# A Nanobody Against a Death-on-Curing Toxin

A tryptophan sits near the C-terminus of our target, a type II toxin-antitoxin protein of the death-on-curing family from Bacteroidota. Its broad ring belongs to a mostly helical site that mixes greasy and charged side chains. The structures and binding changes here are all computed, and none has been confirmed by measurement.

Target: MFSLEDVILYHDKAIELYGGSRGIRDYGLLDAALHRPWQTFGGEDLYPGCFEKAAAIAESVILNHPFIDGNKRTAFLLCEALLENSNYTINEETDVIYDFLIGYLWEN

Starting nanobody: QVQLVESGGGLVQPGRSLRLSCAASGYTDGLPRMAWYRQAPGKQRELVASIYMLGTTYYADSVKGRFTISRDNGKNTVYLQMNSLKPEDTAVYYCNVNGNKYWGQGTQVTVSS

Folding the sequences together gives this model.
């Protein structure tokens, strides 16, 4: 779903658009965030769908704070990118899905 | 706590233009999707337009071609340029972030002769 390069790209974009300091604060925590969506329990994926995997990465970026700055912005951009990459057309239904994901992440 | 303050509403004649602004305060990060909704007396609130962090937009059919949503990412401000206004556009216009989470108090737009 998202590679390390993708997440760094969205971080760089978040800083470009909204300001702040570029950079990775903790590579270990970033690596952990990137691996979380493929964790399994009893041989089954804990995050079986693309929405769940992207939400898991975004949540881990917020909670683990792997970047110097812009962790929440990066997480929000990842959610936006998820919707675009999943072939959803932006419309009123897409807004509802996006707001639900963002609302969940915002509280963290 | 995000606080949203709308401005720019007023009374105008049909065919004229208004520009609404919504300034967000109490939050220093980038705001996610920002939107304008409107509610006429006795009607349900309806989405007018929304704009995402990367600039993607959506418009209700009733305003396409006449209204333009934009945002100033550095200031967490969203705008609604309303051209060719019609009496049917009369409503209280609300700024919104994240659906049900943050709403402004609204600004009245009245289009009348």
């Amino acid at each position: 779903m998202f590679s390390l390069e993708d997440v760094i790209l969205y971080h760089d974009k978040a800083i470009e658009l909204y300001g702040g300091s570029r950079g990775i604060r903790d590579y270990g925590l970033l690596d952990a965030a990137l691996h979380r969506p493929w964790q399994t329990f009893g041989g089954e994926d804990l995050y079986p769908g693309c929405f769940e995997k992207a939400a898991a990465i975004a949540e881990s970026v917020i909670l683990n704070h792997p970047f110097i700055d812009g962790n929440k912005r990066t997480a929000f951009l990842l959610c936006e990118a998820l919707l675009e990459n999943s072939n959803y057309t932006i419309n009123e239904e897409t807004d509802v899905i996006y707001d639900f994901l963002i609302g969940y992440l915002w509280e963290n | 706590q995000v606080q949203l303050v709308e401005s720019g509403g007023g009374l105008v004649q049909p065919g004229r233009s208004l520009r609404l602004s919504c300034a967000a305060s109490g939050y220093t990060d980038g705001l996610p999707r920002m939107a304008w909704y409107r509610q006429a007396p006795g009607k349900q609130r309806e989405l007018v337009a929304s704009i995402y962090m990367l600039g993607t937009t959506y418009y209700a059919d009733s305003v396409k071609g006449r209204f333009t949503i934009s945002r100033d990412n550095g200031k967490n401000t969203v705008y609604l340029q309303m051209n060719s206004l019609k009496p049917e556009d009369t409503a209280v216009y609300y700024c919104n972030v994240n659906g049900n989470k943050y709403w402004g108090q609204g600004t009245q737009v009245t289009v009348s002769s």

Numbering runs sequentially along each chain, without an antibody scheme. Swaps are always in the binder, and the residues they touch belong to the target. Each candidate is compared with the working design, the best so far.

## CDR1 and its CDR3 neighbours

D29W replaces a salt bridge to Arg73, and P32W replaces a proline nestled against Phe76, Tyr98, Ile102 and Trp106. The prediction is a large regression. No reliable pose emerges, perhaps because the two bulky rings cannot both fit.

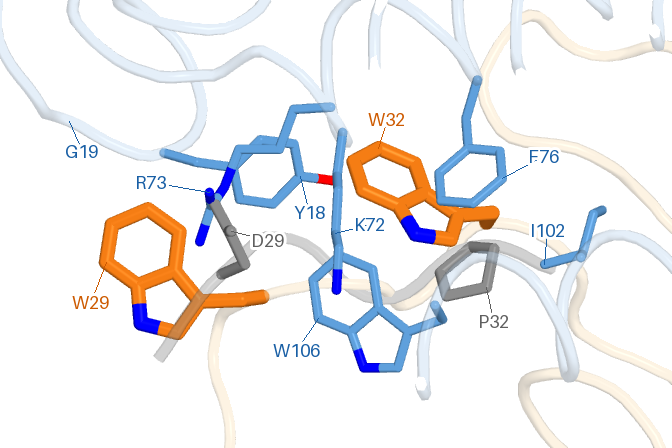
D29W and P32W near the target's Arg73, Phe76 and Trp106, with old side chains gray, new ones orange and target residues blue. The close-ups each come from a single predicted structure, whose polar contacts are dashed; the discussion ignores those that don't recur across predictions.

P32G strips that same proline, while K101E reverses a lysine that leans on Trp106 and pairs with Glu107. The target is predicted to be bound less well. Glycine only grazes Phe76 and Tyr98, and the glutamate finds no lasting partner. Lost packing and charge repulsion could both contribute.

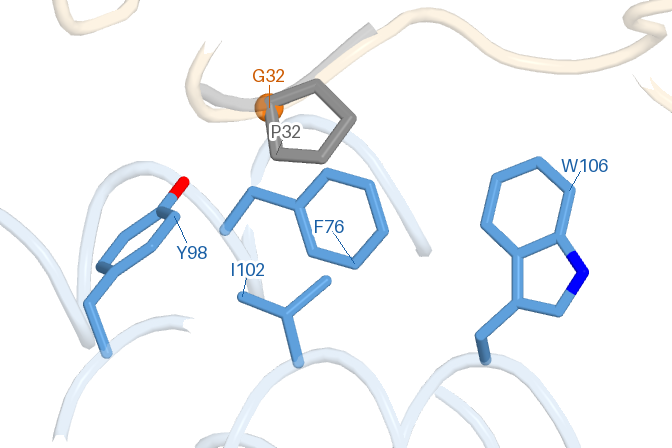
P32G beside the target's Phe76, Tyr98, Ile102 and Trp106.

R33L removes an arginine that bridges to Asp95 and Asp99 and rests on Tyr98, and V97I enlarges a valine touching Trp106. The nanobody becomes a weaker binder in the model. Leucine lies against Tyr98 and Asp99 but cannot form salt bridges, a likely cost, and isoleucine merely brushes Asp99.

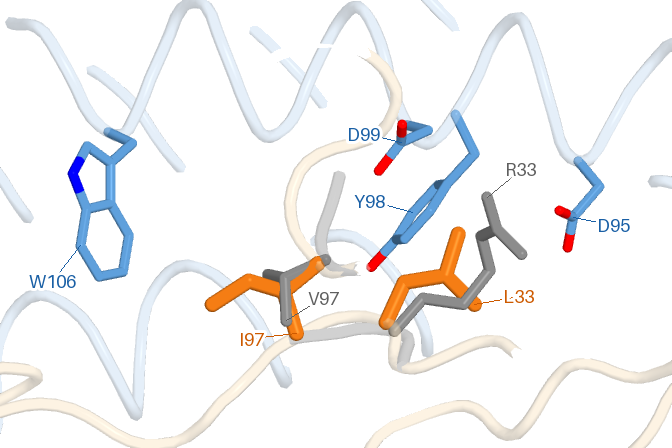
R33L and V97I with the target's Asp95, Tyr98, Asp99 and Trp106.

L31F changes a leucine on Trp106, and R33Q again replaces the arginine between the aspartates. Predicted binding diminishes. Phenylalanine holds no steady contact, and glutamine hardly reaches Asp95 and Ile102. Polarity alone seems a poor substitute for arginine's charge and reach.

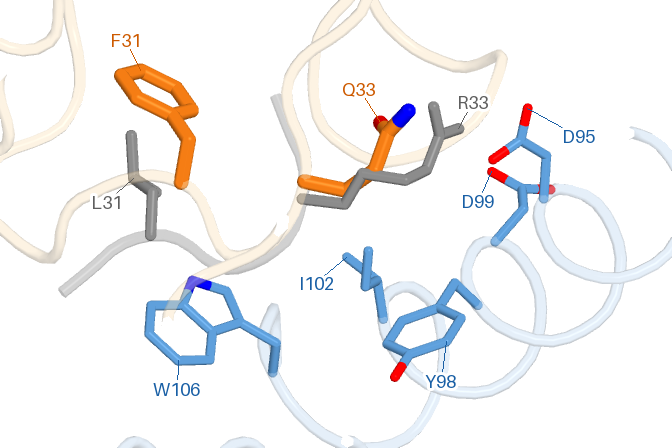
L31F and R33Q near the target's Asp95, Asp99, Ile102 and Trp106.

## CDR2 and the surroundings of Trp106

Y27W enlarges a ring on Trp106, and L54Y replaces a leucine lying against Lys13, Leu77 and Glu80. The modelled binder is far less sticky. Both new rings keep the old partners, and the binder's Val97 slips off Trp106, which does little to explain so large a drop.

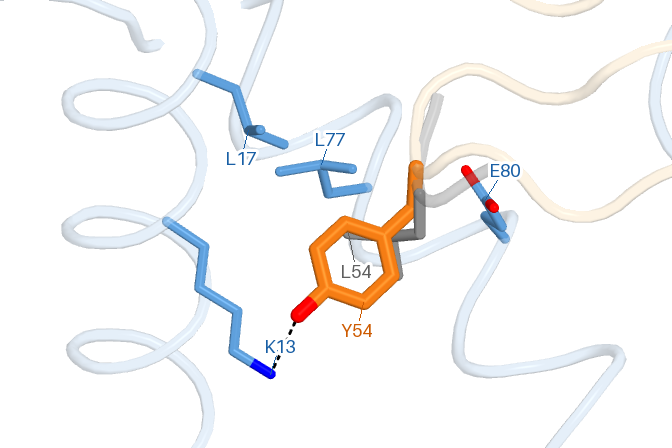
L54Y among the target's Lys13, Leu17, Leu77 and Glu80.

G99D alters a glycine whose backbone hydrogen-bonds to the target's Asp99, and Y102V shrinks a tyrosine on Trp106. The prediction is essentially unchanged, and the working design stays. Neither new residue keeps a steady contact, so the old ones may be dispensable here.

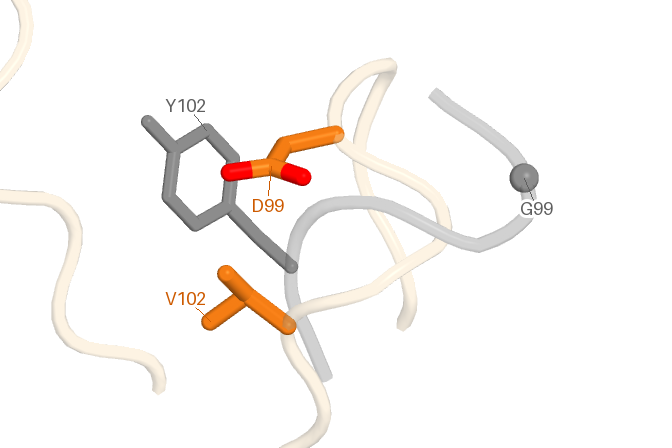
G99D and Y102V, with the old binder laid onto the new pose and no target residue close enough to draw.

P32Q replaces the proline in the aromatic patch, and V97L lengthens the valine on Trp106. The target is expected to be bound far less well. Glutamine still meets Phe76, Ile102 and Trp106, while leucine has no stable contact. A flexible polar chain may suit this greasy patch poorly.

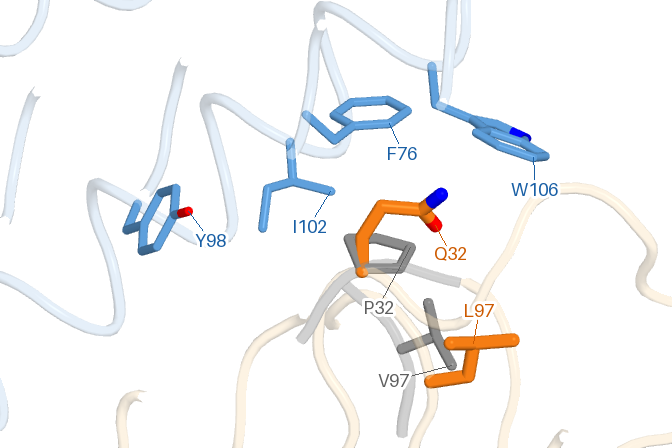
P32Q and V97L with the target's Phe76, Tyr98, Ile102 and Trp106.

Y27W again enlarges the ring on Trp106, now with Y52S, which trims a tyrosine that touches Glu80, Ile90 and Tyr98 and hydrogen-bonds to Asp95. The computed binder becomes much weaker and has no dependable pose. Serine probably leaves a gap, though Y27W has now appeared in two steep declines.

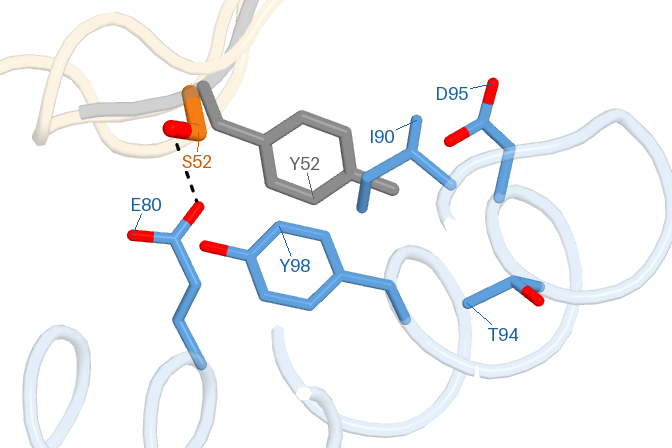
Y52S near the target's Glu80, Ile90, Asp95 and Tyr98.

Y27N takes the ring off Trp106, and D29N neutralizes the aspartate paired with Arg73. Predicted binding is enhanced, and both swaps enter the working design. Asn27 just skims Trp106, Asn29 settles against Lys72 and Trp106, and the binder's Gly30 backbone gains a hydrogen bond to Tyr18. The loop may sit better with less bulk and no tether to Arg73.

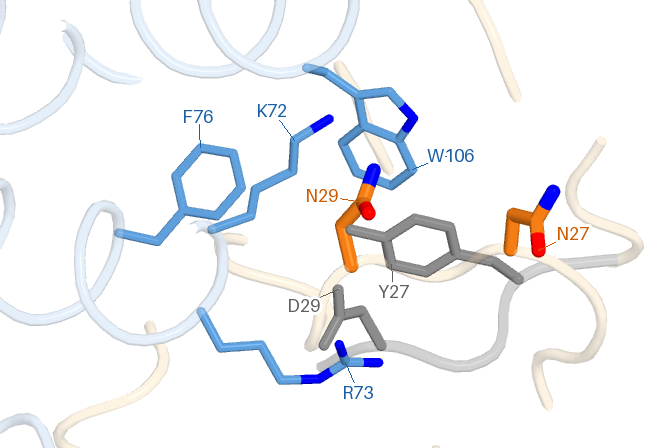
Y27N and D29N beside the target's Lys72, Arg73, Phe76 and Trp106.

## CDR3 along the C-terminal helix

L54R puts a charge in place of the leucine, which now touches Lys13, Leu77, Glu80, Ala81 and Glu84. N98M replaces an asparagine now resting on Trp106. The model makes this binder far less sticky and cannot place it reliably. As with tyrosine, position 54 may resist a larger side chain, though neither swap is tested alone.

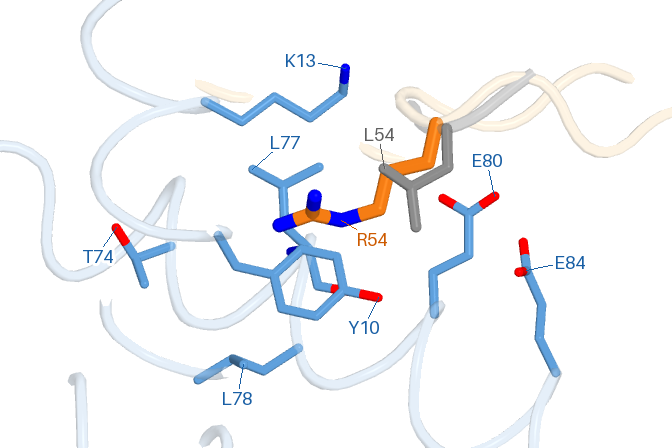
L54R, laid onto the earlier design's pose, near the target's Tyr10, Lys13, Leu77 and Glu80.

P32G removes the proline from Phe76, Ile102 and Trp106, and N98L replaces the asparagine on Trp106. The prediction is a large step back. Leucine keeps the tryptophan contact, but glycine again makes only glancing contacts, and the binder's Gly30 loses Tyr18. Proline's rigidity may help hold CDR1 in place.

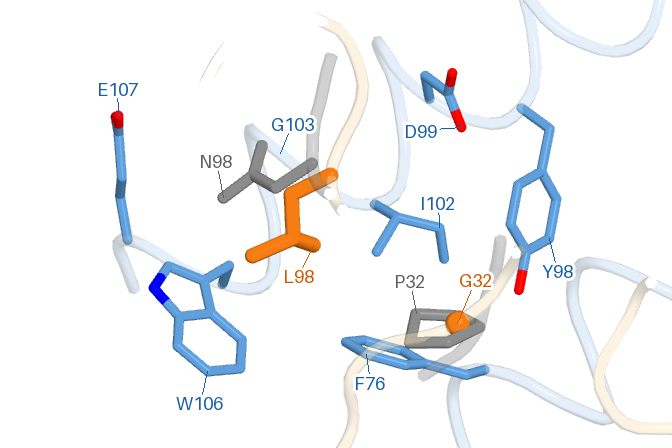
P32G and N98L with the target's Phe76, Tyr98, Ile102 and Trp106.

R33H replaces the arginine bridging Asp95 and Asp99, and N98L again changes the asparagine on Trp106. The target is predicted to be held less well. Leucine stays on Trp106, and histidine hydrogen-bonds to both aspartates. Being mostly neutral, it probably cannot match the salt bridges.

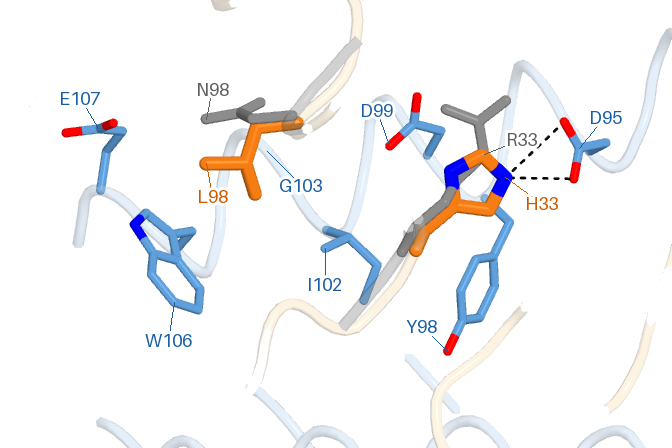
R33H and N98L near the target's Asp95, Asp99 and Trp106.

V97L extends a valine that now scarcely reaches Trp106, and G99K adds a side chain to the glycine bonded to the target's Asp99. The nanobody becomes a tighter binder in the model, and both swaps are kept. Leucine packs against Trp106, unlike when paired with P32Q. Lysine retains the backbone bond and lies against Asp99, which the binder's Asn98 now also hydrogen-bonds. Closer packing and a positive charge near this acid may both help.

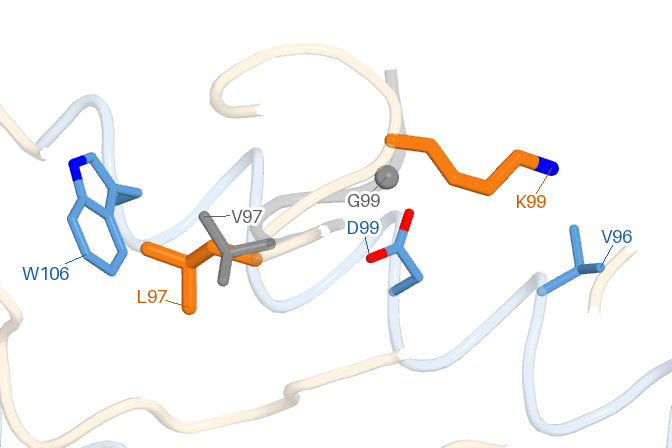
V97L and G99K with the target's Val96, Asp99 and Trp106.

## Across the three loops

N29D restores the charge at an asparagine touching Lys72, Phe76 and Trp106, and N98L removes the hydrogen bonds to Asp99. Predicted binding is greatly diminished. Leucine spreads over Asp99, Ile102, Gly103 and Trp106, while the aspartate returns to Arg73 and the binder's Pro32 loses Phe76. That shift in CDR1 may be the cost.

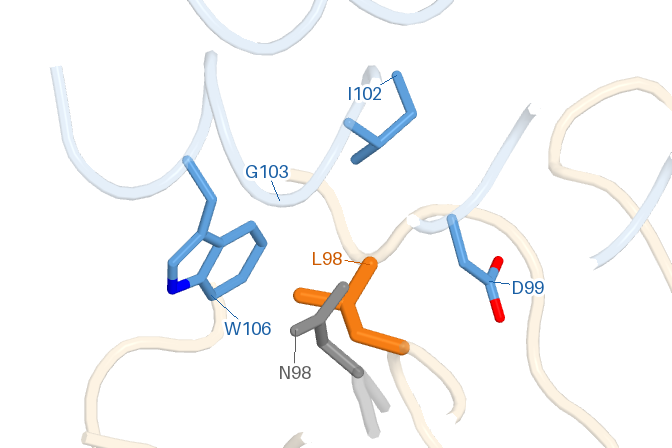
N98L against the target's Asp99, Ile102, Gly103 and Trp106.

N29D changes the same asparagine, now alongside Y52W, which enlarges the tyrosine touching Glu80, Ile90, Tyr98 and Asp95. The modelled binder is about as sticky as before, so neither swap is kept. This time the aspartate stays with Lys72, Phe76 and Trp106. Tryptophan preserves the Asp95 hydrogen bond and also reaches Leu83 and Tyr88. The two effects may be small or may cancel.

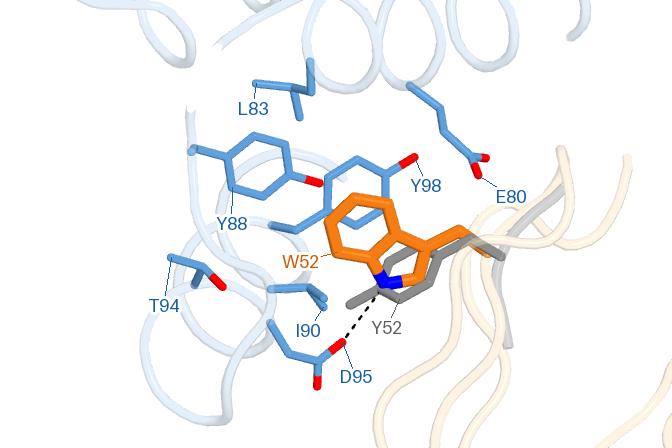
Y52W among the target's Glu80, Leu83, Tyr88, Ile90, Asp95 and Tyr98.

Y52W replaces that tyrosine again, together with N98L at the asparagine bonded to Asp99. The prediction is an improvement, and both swaps are kept. Tryptophan again extends to Leu83 and Tyr88, and leucine covers Ile102 and Trp106. Added hydrophobic contact is a plausible reason, but N98L also appears in three declines, so its value may depend on its companions.

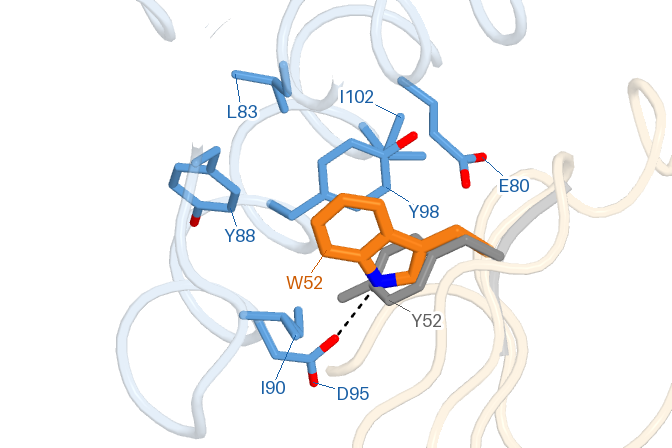
Y52W with the target's Leu83, Tyr88, Ile90, Asp95 and Tyr98.

## The whole interface

The best design carries Y27N, D29N, Y52W, V97L, N98L and G99K. It is predicted to bind far better than the starting nanobody, with a confidently modelled interface.

Final nanobody: QVQLVESGGGLVQPGRSLRLSCAASGNTNGLPRMAWYRQAPGKQRELVASIWMLGTTYYADSVKGRFTISRDNGKNTVYLQMNSLKPEDTAVYYCNLLKNKYWGQGTQVTVSS

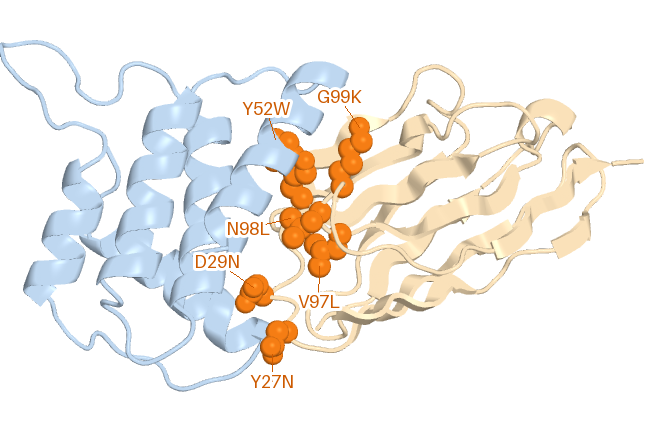
The final complex, with the target pale blue, the binder pale orange and side chains that differ from the start as orange spheres.

Because every swap comes paired, individual roles remain inferences. Around the target's Phe76, Ile102 and Trp106, the predictions favor compact hydrophobic side chains: proline at binder position 32 and, in this combination, leucines at 97 and 98. Nearby, they favor small, neutral asparagines at 27 and 29.

At the target's Asp95 and Asp99, they favor positive charge, with arginine at binder position 33 and lysine at 99, while the binder's Lys101 pairs with Glu107. In CDR2, they favor a large hydrogen-bonding aromatic at 52 and leucine at 54, against the target's Leu77 and Ala81.

The predictions argue against replacing the binder's Pro32 or Arg33, shrinking 52 to serine, putting tryptophan at 27, or putting tyrosine or arginine at 54.